A lone valine sits among glutamates on a helix of the target, a tautomerase family protein from Salinigranum, making a small greasy spot on a largely acidic surface. The binder is a nanobody. All structures and binding effects here are computed rather than measured, and may be mistaken.

Target sequence: MPHLRFETTATPHDRRAFTEWVTERFAEIMETGTSHVGVSLRIRDGRDLALGRAGPDEDVALVDADVRAGRTDEQRRELAVSIVERLADRWGLPEENVYLVYTEHDGRDFHLVEGALASWDETEADTGATRREE

Starting nanobody: QVQLQESGGGLVQAGGSLRLSCAASGSIILIFRFDWDRQAPGKQRELVATIRYAGITKYADSVKGRFTISRDNAKNTVYLQMNSLKPEDTAVYYCNAEVSRRSRPSEDYWGQGTQVTVSS

Co-folded model of the target and the binder:
Amino acid sequence: MPHLRFETTATPHDRRAFTEWVTERFAEIMETGTSHVGVSLRIRDGRDLALGRAGPDEDVALVDADVRAGRTDEQRRELAVSIVERLADRWGLPEENVYLVYTEHDGRDFHLVEGALASWDETEADTGATRREE
Amino acid sequence: QVQLQESGGGLVQAGGSLRLSCAASGSIILIFRFDWDRQAPGKQRELVATIRYAGITKYADSVKGRFTISRDNAKNTVYLQMNSLKPEDTAVYYCNAEVSRRSRPSEDYWGQGTQVTVSS
């Protein structure tokens, strides 16, 4: 369901481990399955990415989280703090230089080959995802 | 730094109820997870219930339907409402918290435990 896009000037290691961690952490916090979680990571030259509070030699990260509407403020805050902590711990980013923005969309705006999520969305919205629990 | 303090333990008759509390204090951004664990004499410590910041809960099978975990995020406090208590619930109950702090990786902290004794 979500599209999580990361841009950073940091020089990361273990990039696969990071995108996998984000996928699992999202699924846990948002009570959903992993199969519809999209994560991308782009490494930027320090001249190509800026955050107004950051000094010229400081690393930054910008995070766009396109998510389905219906989650709580607490779920969004838990995920945001978790991501900030992970970036700081693993890649050395100053915590204050991580900026995450949520954009919520109706489920009908999310499309896979199976169709738009809103077309079967009422049951999934109540439970998070079709695979959340068995 | 970060300290956890349990309260609310005691002696109760079988079928009775108790409410445990655990308050976290110190430099805290948020507490990702609270757990209640218990350890009976001669037994291994076992997870009783867990609750995440967002309110997601899980329970050990032995307590489902009888125990309810809840939290107050503004007070950094977790509660365990224990109903229909059985002698088998007799144990020291421990609070555990996964705490996010500024400029440090999150870490688990433990309280010192509170005794719950259920008499038949």

Numbering is sequential along each chain, without an antibody scheme. At the start, the binder's CDR1 loop covers that valine, Val81. CDR2 reaches target Glu28, Glu78 and their neighbours, while CDR3 meets target Glu85, Asp89, Glu95 and Glu96. Each mutant is built on the best design so far and compared with it.

Is the T57Y mutant a better binder than the starting nanobody?

Prediction: Yes, it should bind better, and T57Y is carried forward. Neither threonine nor the larger tyrosine makes a steady target contact from this CDR2 position, so the contacts do not explain the gain.

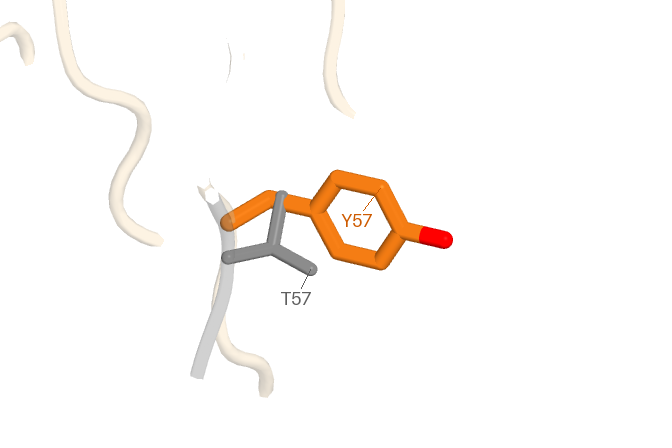
T57Y, with the old side chain gray and the new one orange; target residues, blue in other close-ups, are too distant to be drawn. These views use one predicted model apiece and draw its polar contacts as dashes; the text goes by what most predictions agree on, which may be fewer bonds.

Is there any binding benefit from I56Y together with S106K?

Prediction: None; the pair is expected to be a large liability and is dropped. Binder Ile56 in CDR2 rests against target Ile29 and Glu31, while Ser106 in CDR3 hydrogen-bonds to target Glu85. The mutant cannot be placed reliably on the target, and this comparison cannot separate the two mutations.

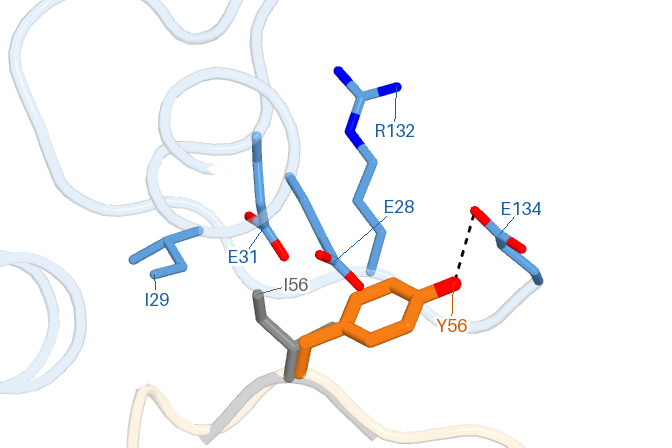
I56Y beside target Glu28, Ile29, Glu31, Arg132 and Glu134.

Would you expect R102D to help the binder engage the target?

Prediction: No, it should greatly hinder engagement, so Arg102 stays. This CDR3 arginine forms a salt bridge with target Glu96. With aspartate, no dependable binding arrangement emerges, probably because reversing the charge turns attraction into repulsion beside an acidic loop.

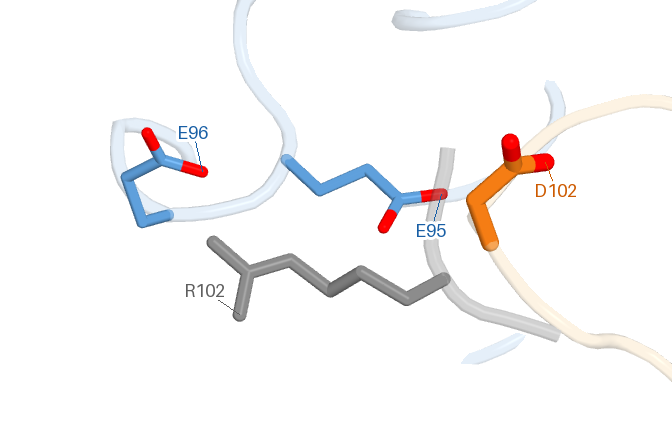
R102D overlaid on the earlier pose, with target Glu95 and Glu96.

What does Y53F do to complex formation?

Prediction: It should leave complex formation about the same, and is not kept. Either ring at this CDR2 position lies against target Glu74, Arg77 and Glu78, suggesting that the hydroxyl adds little. Binder Arg52 loses its salt bridge to target Glu28, with no clear net cost.

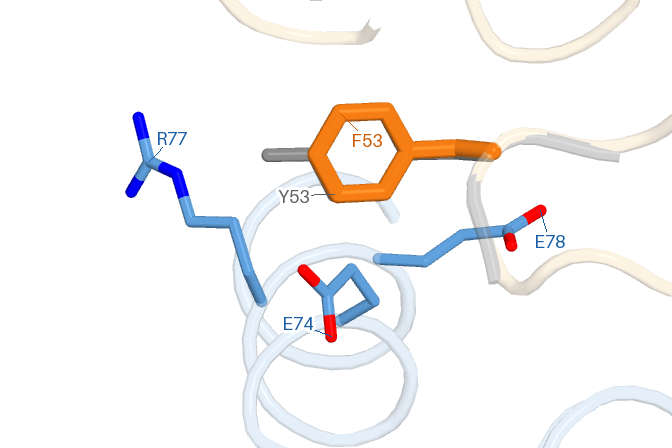
Y53F with target Glu74, Arg77 and Glu78.

Is the R104G mutant a better binder than the best design so far?

Prediction: No, they are modelled as on par, and Arg104 stays. This CDR3 arginine only grazes target Glu85 and Glu95, and glycine just brushes Glu95, so the side chain seems dispensable. Elsewhere, binder Phe32, Arg52 and Ser103 lose contacts with target Glu78, Glu28 and Glu95, respectively, without an evident penalty.

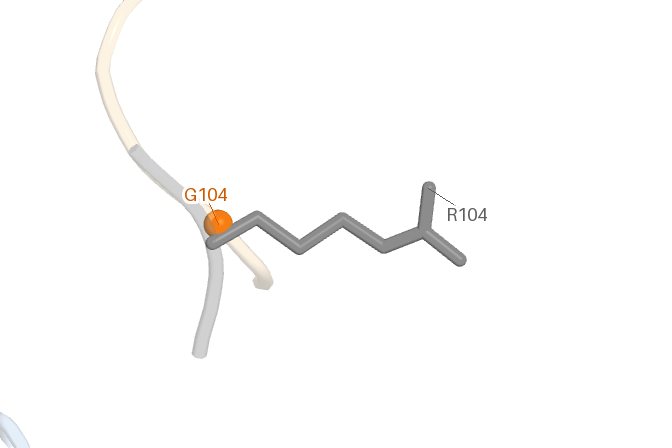
R104G, with no target residue near enough to be drawn.

Any binding benefit from S103V?

Prediction: None; it is computed to be a severe liability and is discarded. Ser103 in CDR3 has a backbone hydrogen bond with target Glu95, whereas the mutant's placement is uncertain. Valine is bulkier and branches close to the backbone, so it may crowd the site or distort the loop that presents this bond.

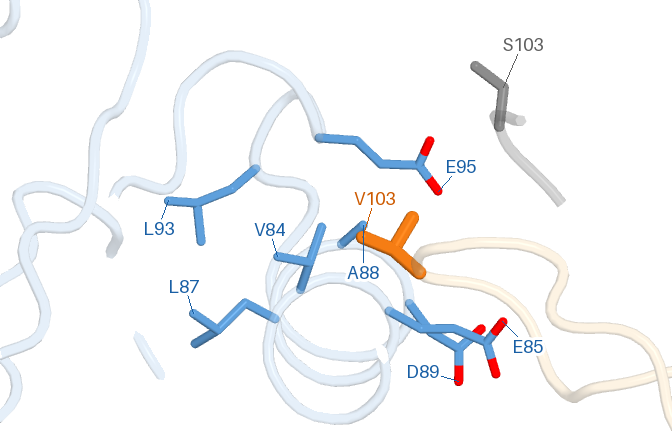
S103V overlaid on the earlier pose, near target Val84, Glu85, Asp89 and Glu95.

Should R52Y help the binder engage the target?

Prediction: No, it should hinder engagement badly, and is not adopted. Arg52 in CDR2 forms salt bridges with target Glu28 and Glu78, despite the like charge of target Arg25 nearby. A rigid, neutral tyrosine cannot replace those bridges, which may be why no convincing complex emerges.

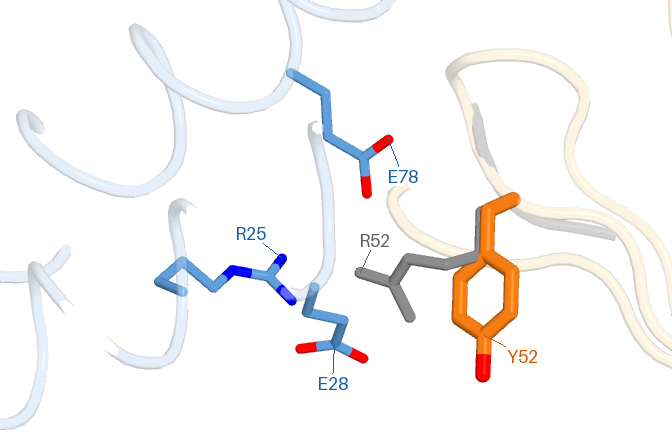
R52Y overlaid on the earlier pose, with target Arg25, Glu28 and Glu78.

How do R52N and S103G together affect complex formation?

Prediction: It is expected to be strongly disfavored, and neither is kept. Asparagine removes the charge that pairs with target Glu28 and Glu78, while glycine may loosen the binder's backbone where it bonds to target Glu95. The mutant has no trustworthy placement, and this result alone cannot divide the blame.

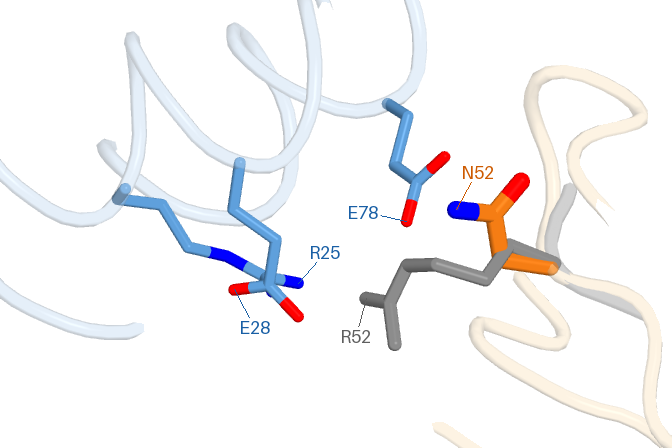
R52N from the double mutant, overlaid on the earlier pose beside target Arg25, Glu28 and Glu78.

Does the F32Y mutant bind better than the best design so far?

Prediction: No, they should be about equal, so Phe32 stays. This CDR1 ring sits against target Glu78, Val81 and Ser82. Tyrosine trades the Glu78 contact for Glu85 and hydrogen-bonds to both Glu85 and the Val81 backbone. Binder Ser100 meanwhile loses its hydrogen bond to Glu85, so gains and losses may cancel.

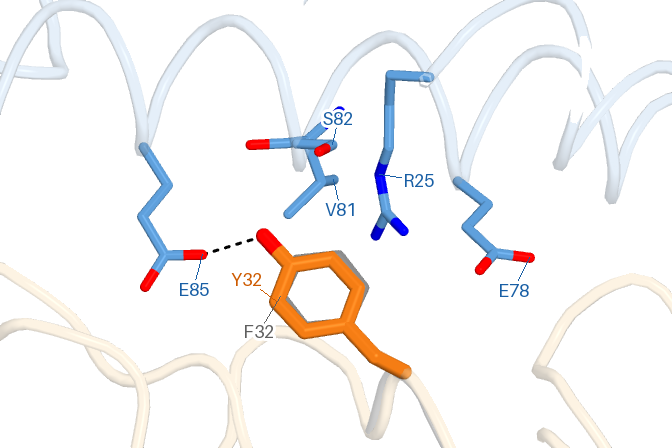
F32Y among target Arg25, Glu78, Val81, Ser82 and Glu85.

Is there any binding benefit from R52N alone?

Prediction: None; it is a predicted liability, and Arg52 stays. Asparagine touches and hydrogen-bonds to target Glu78, apparently an incomplete substitute for the salt bridges to Glu28 and Glu78. The setback is smaller than with S103G included, suggesting that the glycine does harm of its own in that pair.

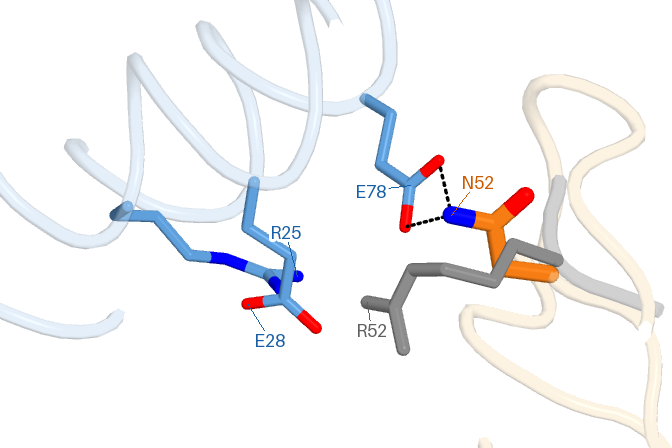
R52N with target Arg25, Glu28 and Glu78.

Would you expect R52Y with P105E to aid engagement?

Prediction: No, the pair should sharply hinder it, and is dropped. Besides removing the binder's Arg52 salt bridges, it puts a negative charge where Pro105 of CDR3 leans on target Asp89. No reliable complex is found, but R52Y does that alone, so the effect of P105E is unknown.

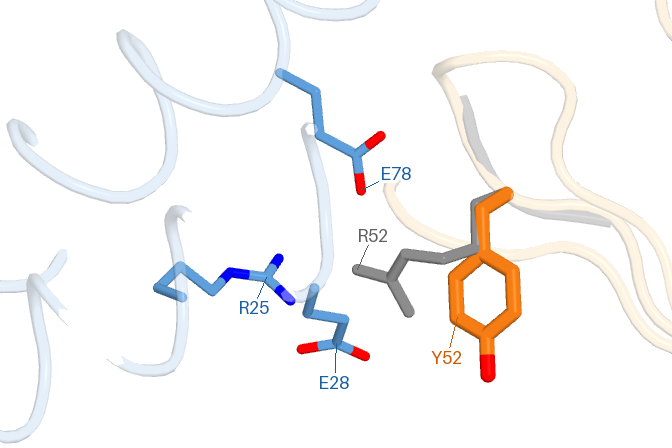
R52Y from the double mutant, overlaid on the earlier pose near target Arg25, Glu28 and Glu78.

What is the outcome of R52P for complex formation?

Prediction: It should be heavily disfavored, so Arg52 remains. Proline cannot form salt bridges with target Glu28 and Glu78 and may also distort CDR2; the mutant's position on the target is unresolved. Tyrosine, asparagine and proline all fall short, which points to a need for arginine's charge and reach.

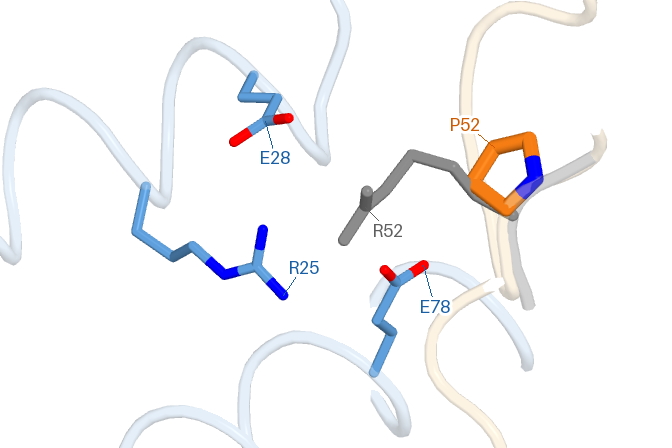
R52P overlaid on the earlier pose, with target Arg25, Glu28 and Glu78.

Does the binder mutation I29P improve on the best design so far?

Prediction: No, it gives a far poorer modelled binder and is set aside. The binder's Ile29 in CDR1 makes hydrophobic contact with target Val81, while the mutant cannot be positioned with confidence. Proline restricts the backbone and lacks an amide hydrogen, so it may reshape the loop covering the valine.

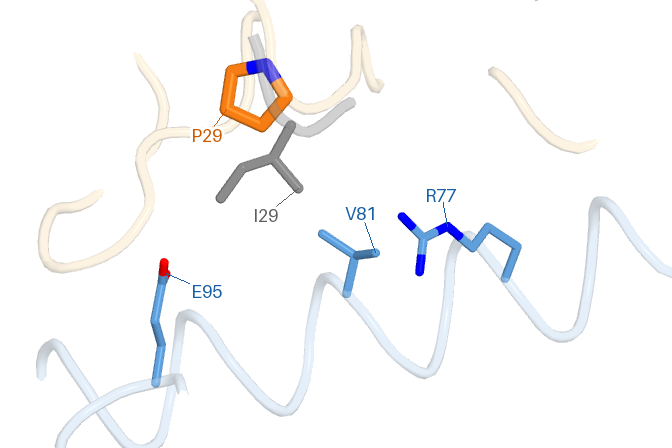
Binder I29P with target Arg77, Val81 and Glu95.

Any binding benefit from S100F?

Prediction: Yes, a benefit is expected, and S100F is carried forward. Ser100 in CDR3 hydrogen-bonds to target Glu85. Phenylalanine gives up that bond but lies against both Glu85 and Val81. Burying more of the valine plausibly outweighs a polar bond that water could also supply.

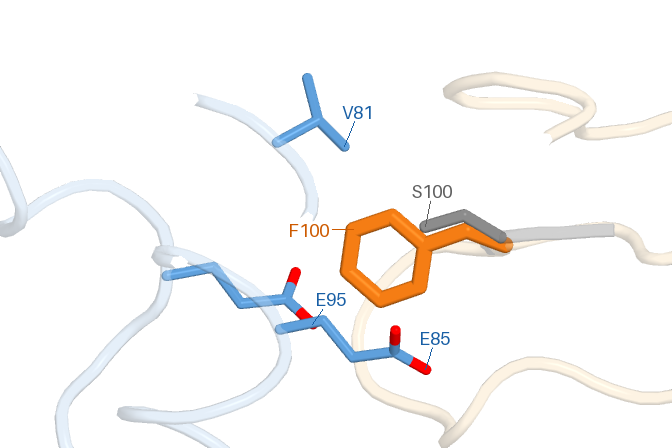
S100F with target Val81, Glu85 and Glu95.

Would you expect L30I with S106K to help engagement?

Prediction: Yes, the pair should help, and both are kept. In CDR1, Ile30 touches target Val81 as leucine does. In CDR3, Lys106 retains the backbone hydrogen bond with target Glu85 and replaces serine's side-chain bond with packing. Its positive charge may suit the acidic surroundings, but neither mutation can be credited alone. Since lysine is tolerated here, I56Y is the likelier culprit in the earlier pair.

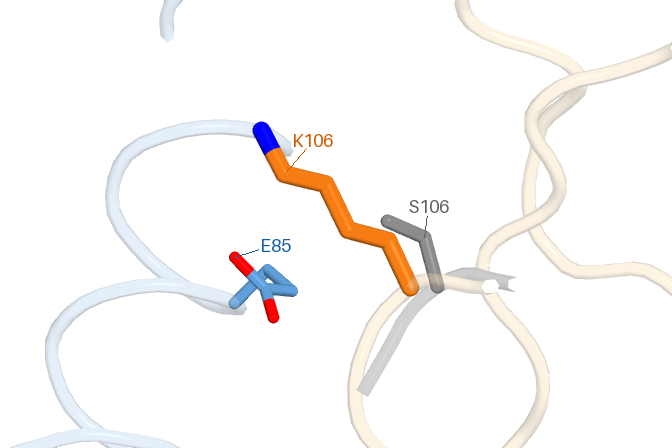
S106K beside target Glu85.

The best design overall carries L30I, T57Y, S100F and S106K. It is predicted to bind far better than the starting nanobody, with a confidently modelled interface.

Final sequence: QVQLQESGGGLVQAGGSLRLSCAASGSIIIIFRFDWDRQAPGKQRELVATIRYAGIYKYADSVKGRFTISRDNAKNTVYLQMNSLKPEDTAVYYCNAEVFRRSRPKEDYWGQGTQVTVSS

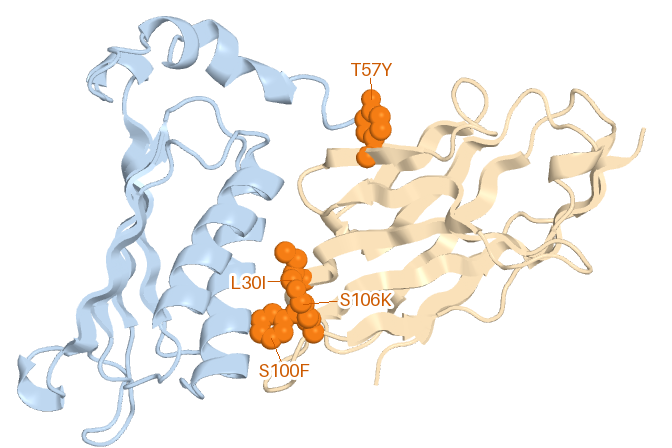
The whole final complex, with the target pale blue, the binder pale orange and the side chains that differ from the start as orange spheres.

What does this target want from a binder?

The predictions favor hydrophobic cover for target Val81, supplied by binder Ile30, Phe32 and Phe100, flanked by positive charges: binder Arg52 for target Glu28 and Glu78, and binder Arg102 for target Glu95 and Glu96. They also favor a small serine at binder position 103, with its backbone bond to target Glu95, and accommodate Lys106 along target Glu85. Either tyrosine or phenylalanine serves at binder positions 32 and 53. Binder Tyr57 is preferred to threonine and touches target Glu133 in the final complex, though that contact is absent when its gain first appears.

In the binder, the predictions argue against a neutral replacement for Arg52, an acid at 102, proline at 29 and valine at 103, and less certainly against glycine at 103 and tyrosine at 56.